# Shaping a minibinder for a DUF370 protein

The target was a DUF370 domain-containing protein from Caldicellulosiruptor, possibly one domain of a longer chain. Its site comprised largely hydrophobic strands flanked by helices and loops.

Target sequence: MFAHIGEDYVINSAELLVILSWDSFVRSEDNLKILENLKAQDRIVVINDDIKKSIIILEVDGRMYGIISPVSPGTIAKRLLNFNLYFENYLDQE

Starting minibinder, 90 residues: EEYEVEIYPNGERIKRIYVKIYTVDGVNILSIVLVLILSNGDTKYIRIDVYEDGSLTRTFSDEPIDLEGYEEISPEEFDLEEALRRMRER

Co-folded model of the target and the binder:
């Protein structure tokens, strides 16, 4: 299943590990270390430098990629409804 | 006004869930560790801490997480609302 995540960028849900709020993501030093490692390997895409609402972590063959998107995490998750978010759905839908 | 958990893991990638409820300085914390399976068979961990007085979430660690005190729950049996209720009733 594919979802639009800003401008003309599209992701394949089969490669998706996790969608996170950008604000929540940057509060963790462990996350920032992961981000810097991915940047050093040219594995981070920033769709919009001015608007960052989510970071989407993808994985293919053990390789992780990150996309920083101006679309909110909940909006992206809803576009990928067929994946169980039951852990998140109780809070996201309130 | 209401707490939002802003982490949406791909449920098809979750192999195991670990849960621990504890108290620090009078604040109850629900700590959830998700074990994600990669397509090459490796694993990654996501730790989510939910605080009674406000939500604080952490994600991704390449380092092993100390699971002492955590209870293993299958992904099919995990109930977030029940876990939150237990944490708040502590």
């Amino acid at each position: 299943m594919f979802a639009h995540i800003g401008e003309d960028y599209v992701i394949n849900s089969a490669e998706l590990l996790v969608i996170l709020s950008w604000d929540s993501f940057v509060r963790s030093e462990d996350n920032l270390k992961i981000l810097e490692n991915l940047k050093a390997q040219d594995r981070i895409v920033v769709i919009n430098d001015d608007i960052k609402k989510s970071i989407i972590i993808l994985e293919v063959d053990g390789r992780m990629y990150g996309i920083i998107s101006p679309v909110s995490p909940g909006t992206i998750a809803k576009r990928l409804l067929n994946f169980n978010l039951y852990f998140e759905n109780y809070l996201d839908q309130e | 006004e209401e707490y939002e958990v802003e982490i949406y893991p791909n449920g098809e990638r979750i192999k195991r869930i670990y849960v621990k409820i504890y108290t620090v300085d009078g604040v109850n914390i629900l700590s959830i560790v998700l074990v994600l399976i990669l397509s090459n068979g490796d694993t990654k961990y996501i730790r989510i801490d939910v605080y009674e007085d406000g939500s604080l979430t952490r994600t991704f660690s390449d380092e092993p997480i100390d699971l002492e005190g955590y209870e293993e729950i299958s992904p099919e049996e995990f109930d977030l609302e029940e876990a939150l209720r237990r944490m708040r009733e502590r």

None of these binders was made or assayed, so all structures and binding effects are predictions. Each candidate was built on and compared with the working design, the best found up to that point. Target residues are always identified as such, and all others belong to the binder.

## The binder's sheet

The first candidate, F60H, replaced a fifth-strand phenylalanine that rested on target I34 and M64. It was predicted to destabilize the complex greatly and was dropped. No reliable pose emerged, perhaps because the smaller, polar histidine suited this hydrophobic patch poorly.

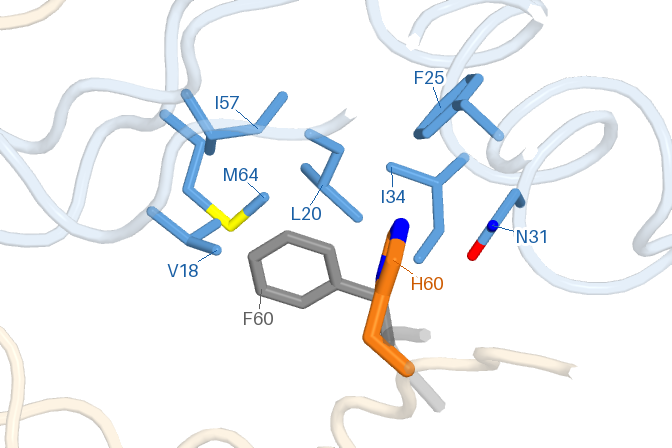
F60H overlaid on the earlier pose near target I34, I57 and M64, with the old side chain gray, the new one orange and target residues blue. Here and below, any dashes link polar atoms that lie close in one sampled model; the text goes by what most predictions agree on, which may be fewer bonds.

V24E altered a second-strand valine with no consistent target contact. The mutation was computed to be highly unfavorable, and the binder could not be placed with confidence. Interface contacts offered no explanation, though the charge may have disturbed the binder's own fold.

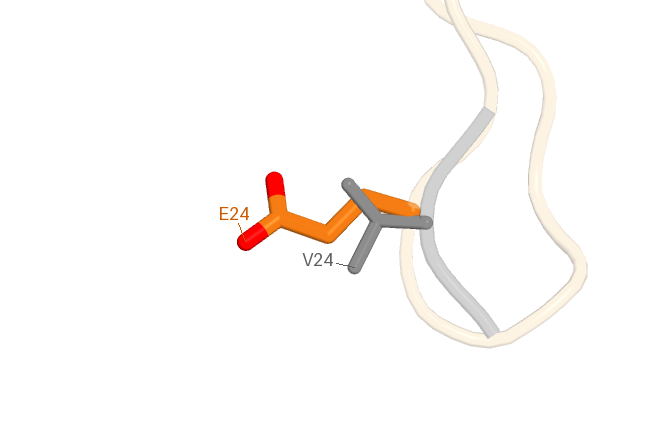
V24E overlaid on the earlier pose, with no target residue near enough to draw.

L36F/R58L changed a third-strand leucine that grazed target L17 and a fifth-strand arginine with no lasting contact. The pair was predicted to stabilize the complex and became the working design. In a shifted pose, F36 lay against target L17, while L58 met target L20 and F25 and made a backbone hydrogen bond to target N31. Other contacts rearranged, with L34 reaching target V18 and I32 leaving target F87. Better hydrophobic coverage probably helped, although this candidate could not separate the two mutations.

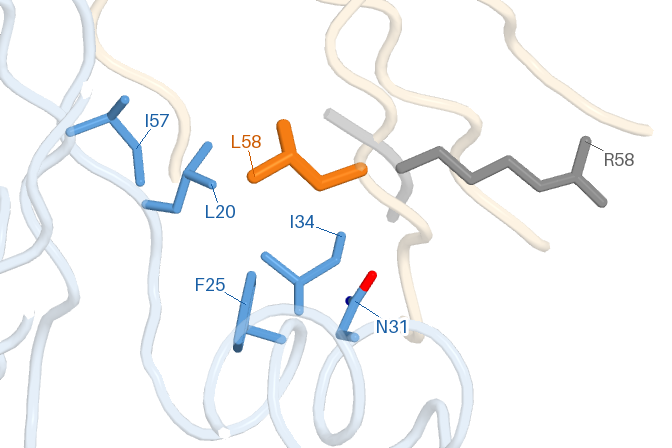
R58L near target L20, F25 and N31, with the old binder overlaid on the new pose.

## Around the target's helical rim

V5N/D53Q replaced two loop residues: V5 brushed target S21 and S24, and D53 brushed target R27. The pair was computed to be neutral and was not kept. N5 hydrogen-bonded to target S24, and the Q53 backbone to target R27. Such bonds may gain little when they merely replace bonds to water.

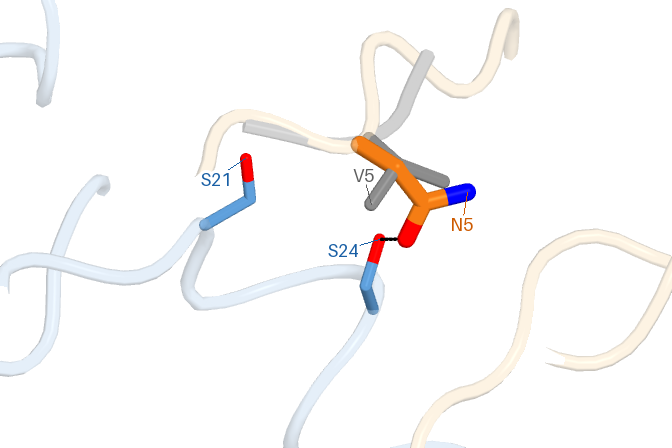
V5N beside target S21 and S24.

L58V shortened the side chain lying on target L20 and F25. Predicted stability hardly moved, so leucine stayed. Valine lost target L20 but retained target F25 and the backbone bond to target N31, suggesting that a smaller hydrophobic residue could suffice.

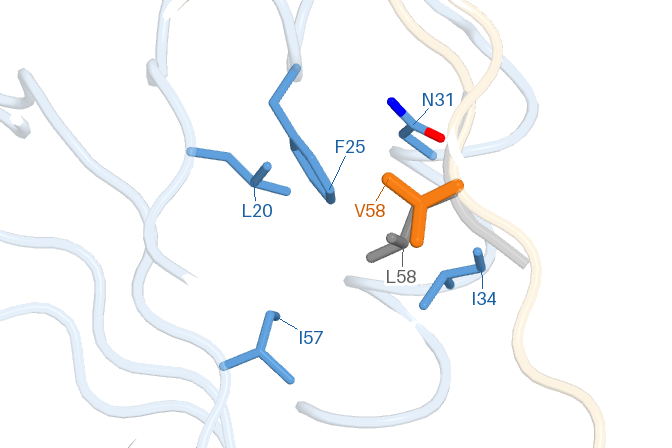
L58V among target L20, F25, N31, I34 and I57.

D53E lengthened the acidic loop residue that skimmed target R27. The computed effect was negligible. Glutamate found no consistent partner, so the nearby opposite charge yielded no lasting salt bridge.

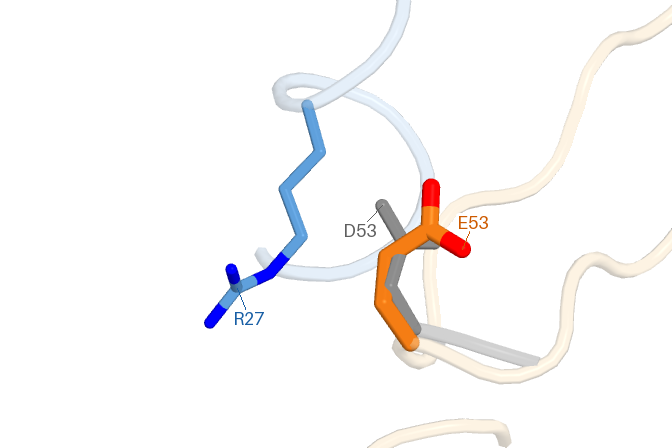
D53E near target R27.

E4D/E76L changed two loop glutamates. The E4 backbone bonded to target S24, whereas E76 had no regular contact. This candidate was predicted to leave stability about the same. The D4 backbone bonded to target S21 instead, E6 gained a bond to target G74, and L76 remained unengaged. Repulsion between D4 and nearby target D23 may have offset any gain.

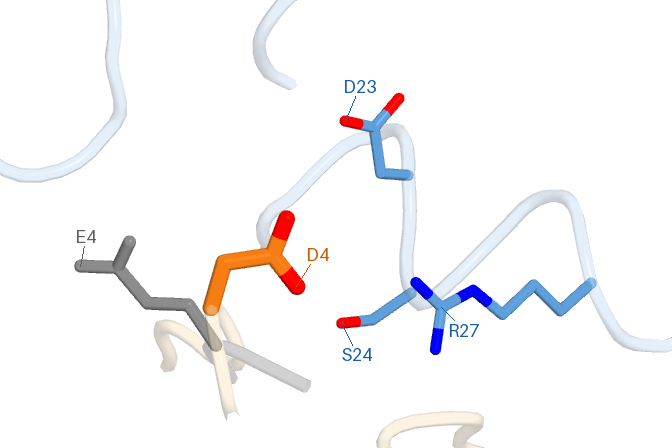
E4D near target D23, S24 and R27.

## Along the target's strands

In E12H/L38F, the original loop glutamate grazed target N82 and the third-strand leucine leaned on target E59. The result was computed to be neither favorable nor unfavorable. H12 made no sustained contact, F38 covered target E59 and G62, and R13 gained packing against target A14. Extra bulk beside this polar surface apparently offered little.

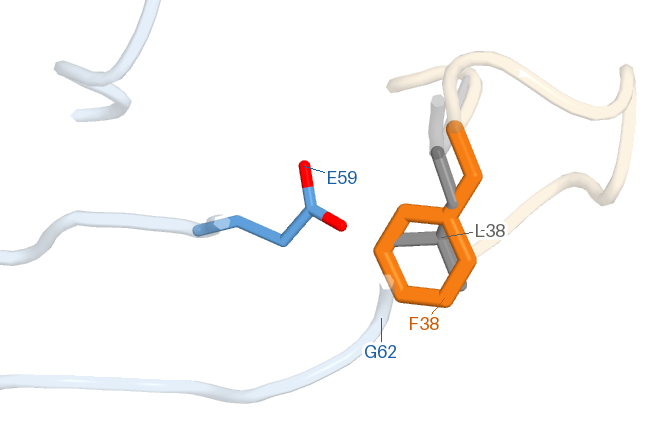
L38F beside target E59 and G62.

F60M exchanged the ring that now rested on target M64 for a flexible chain. No appreciable change in stability was predicted. Methionine only brushed target I34, I57 and M64, and L58 lost target L20. Given the earlier histidine result, nonpolar character may have mattered more here than a ring.

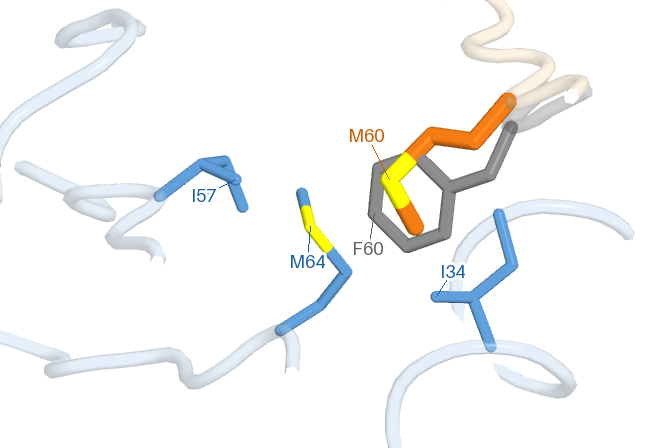
F60M near target I34, I57 and M64.

Y8S/F60L altered that same contact with target M64 along with a first-strand tyrosine. Y8 paired backbone to backbone with target I19 and lay against target I19, P73, G74 and A77. The candidate was computed to be unfavorable. S8 held none of these contacts, L60 only grazed target I34 and M64, and E4 lost its bond to target S24. Losing the tyrosine's broad surface was a plausible cause, but F60L may have contributed.

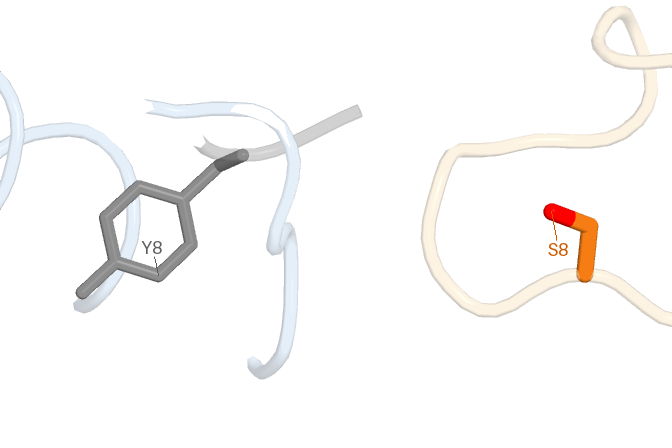
Y8S with the old binder overlaid on the new pose and no target residue near enough to draw.

Y8L/E76S replaced the same tyrosine together with the noncontacting loop residue E76. These mutations were predicted to destabilize the complex. The pose shifted, and L8 kept the backbone bond to target I19 but packed only against target P73, while S76 remained unengaged. Leucine seemed unable to span the surface that the ring had covered.

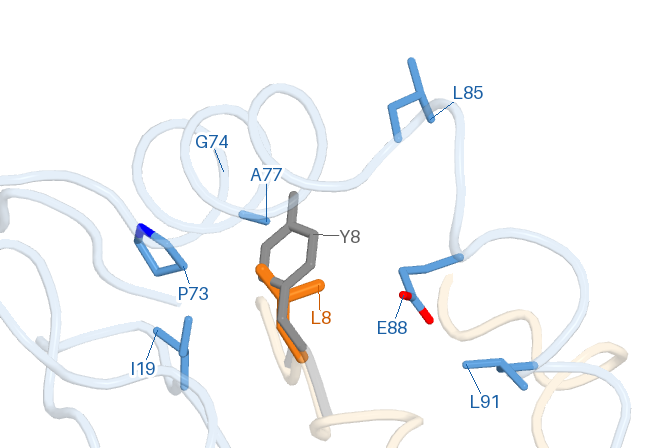
Y8L near target I19, P73, G74 and A77.

Y3N/Y8L combined that leucine substitution with a change at Y3, a loop residue lacking a regular partner. The computed effect was again unfavorable. N3 found no partner either, and L8 retained target I19 and P73 but lost target G74 and A77. E4 also let go of target S24, and L34 of target V18. Although Y8 was never mutated alone, these three candidates together suggested that its ring mattered.

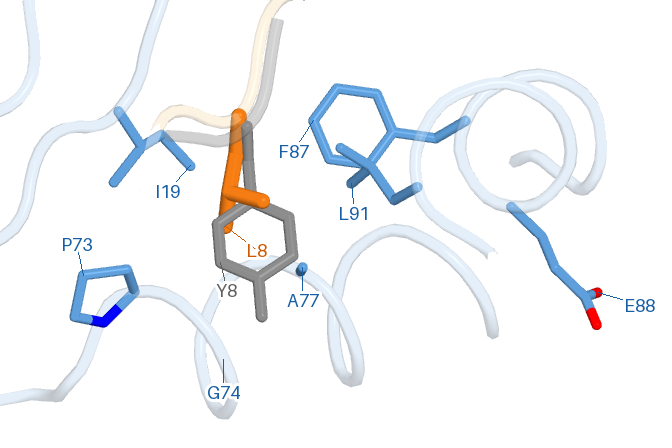
Y8L with target I19, P73, G74, A77 and F87.

## The binder's loops and adjoining strands

G11P replaced a loop glycine that lightly touched target F83. It was computed to be favorable and joined L36F/R58L in the working design. P11 merely grazed target L81. Elsewhere, Y3 gained a hydrogen bond to target R27 and R13 packed against target A14, while bonds from E4 to target S24 and from S39 to target E59 disappeared. Proline restricts backbone motion, so it may have held the loop in a useful shape.

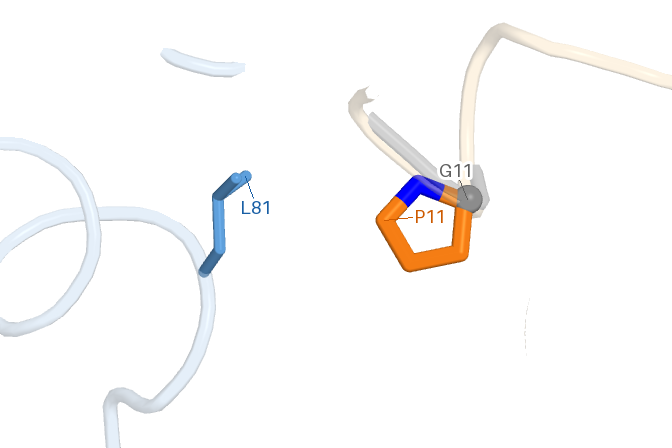
G11P beside target L81.

Y3F removed the hydroxyl from a tyrosine that now both bonded to and rested on target R27. Stability was predicted to be essentially unchanged. F3 only skimmed that arginine, implying that the interaction contributed little.

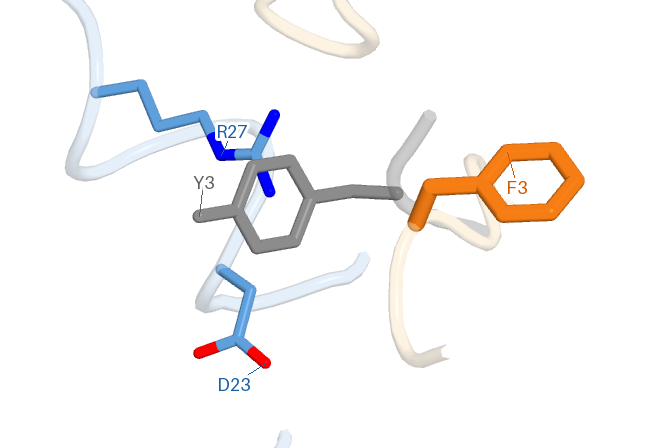
Y3F near target D23 and R27.

E6L/L38Y changed two strand residues. E6 paired through its backbone with target S21 and touched target P73, while L38 lay on target E59 and G62. The combination was predicted to destabilize the complex. Yet both positions kept their contacts, L6 added packing against target S21, Y38 reached target M64, and the E4 and S39 bonds returned. The contacts did not explain the loss, and neither mutation could be singled out.

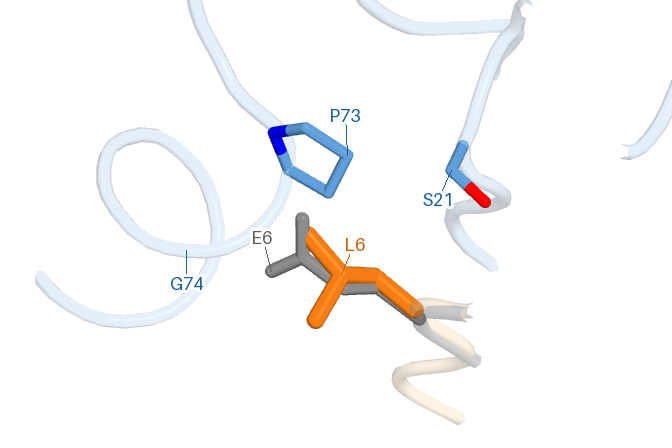
E6L beside target S21, P73 and G74.

L58R restored the original arginine where leucine now nestled against target F25, I34 and I57. This reversal was computed to be strongly unfavorable. Arginine kept target F25 and I57 and the backbone bond to target N31, but lost target I34. Placing a charge in this hydrophobic patch was probably costly, which fitted the tolerance for valine and supported a role for R58L in the earlier gain.

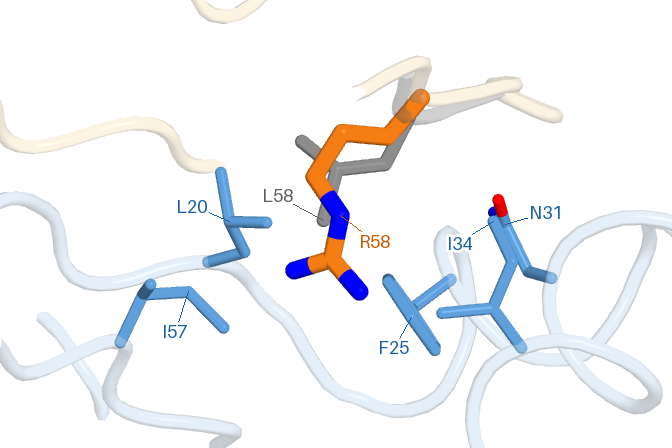
L58R among target L20, F25, N31, I34 and I57.

P9I/F36Y replaced a first-strand proline that brushed target L17, V18 and L81, and the ring resting on target L17 and M64. Its predicted effect was neutral, and it was not adopted. I9 grazed target L17 and V18, while Y36 kept only target L17. Y8 traded target P73 and G74 for target L16 and L80, E6 gained a bond to target G74, and Y3 lost its bond to target R27. These changes may have balanced out.

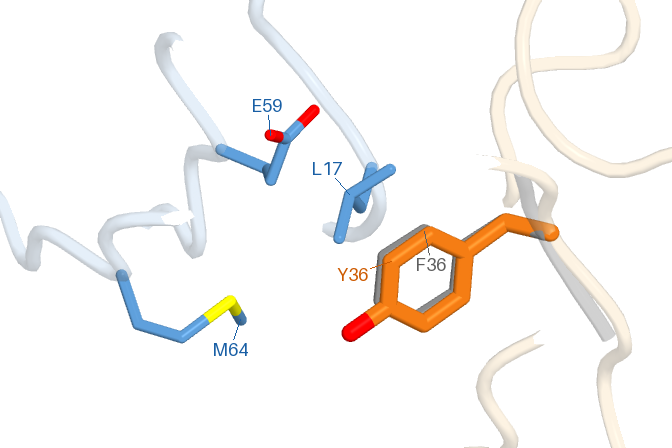
F36Y near target L17, E59 and M64.

## The whole interface

The best design carried G11P/L36F/R58L, which together were predicted to stabilize the complex greatly relative to the start.

Final sequence: EEYEVEIYPNPERIKRIYVKIYTVDGVNILSIVLVFILSNGDTKYIRIDVYEDGSLTLTFSDEPIDLEGYEEISPEEFDLEEALRRMRER

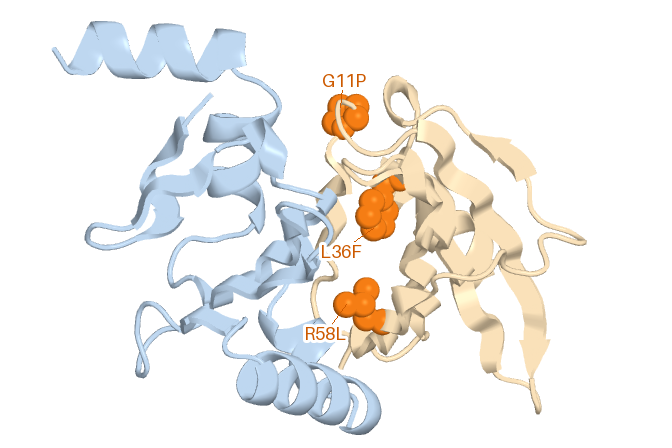
The final complex, with the target pale blue, the binder pale orange and the G11P/L36F/R58L side chains as orange spheres.

The predictions favored a binder that combined strand pairing with hydrophobic coverage. The backbones of E6, Y8 and N10 paired with target S21, I19 and L17, and R13 formed a salt bridge with target E59, although N10 and R13 were never varied. The clearest side-chain preferences lay over target F25, I34, I57 and M64: leucine or valine at binder position 58, and phenylalanine or methionine at 60. Proline was favored over glycine at 11. Evidence from paired mutations supported tyrosine at 8 and was compatible with an aromatic ring at 36.

The predictions argued against charge or polarity at binder positions 58 and 60, glutamate at 24, smaller side chains at 8, and the E6L/L38Y combination. Extra hydrogen bonds at the rim brought no clear computed benefit.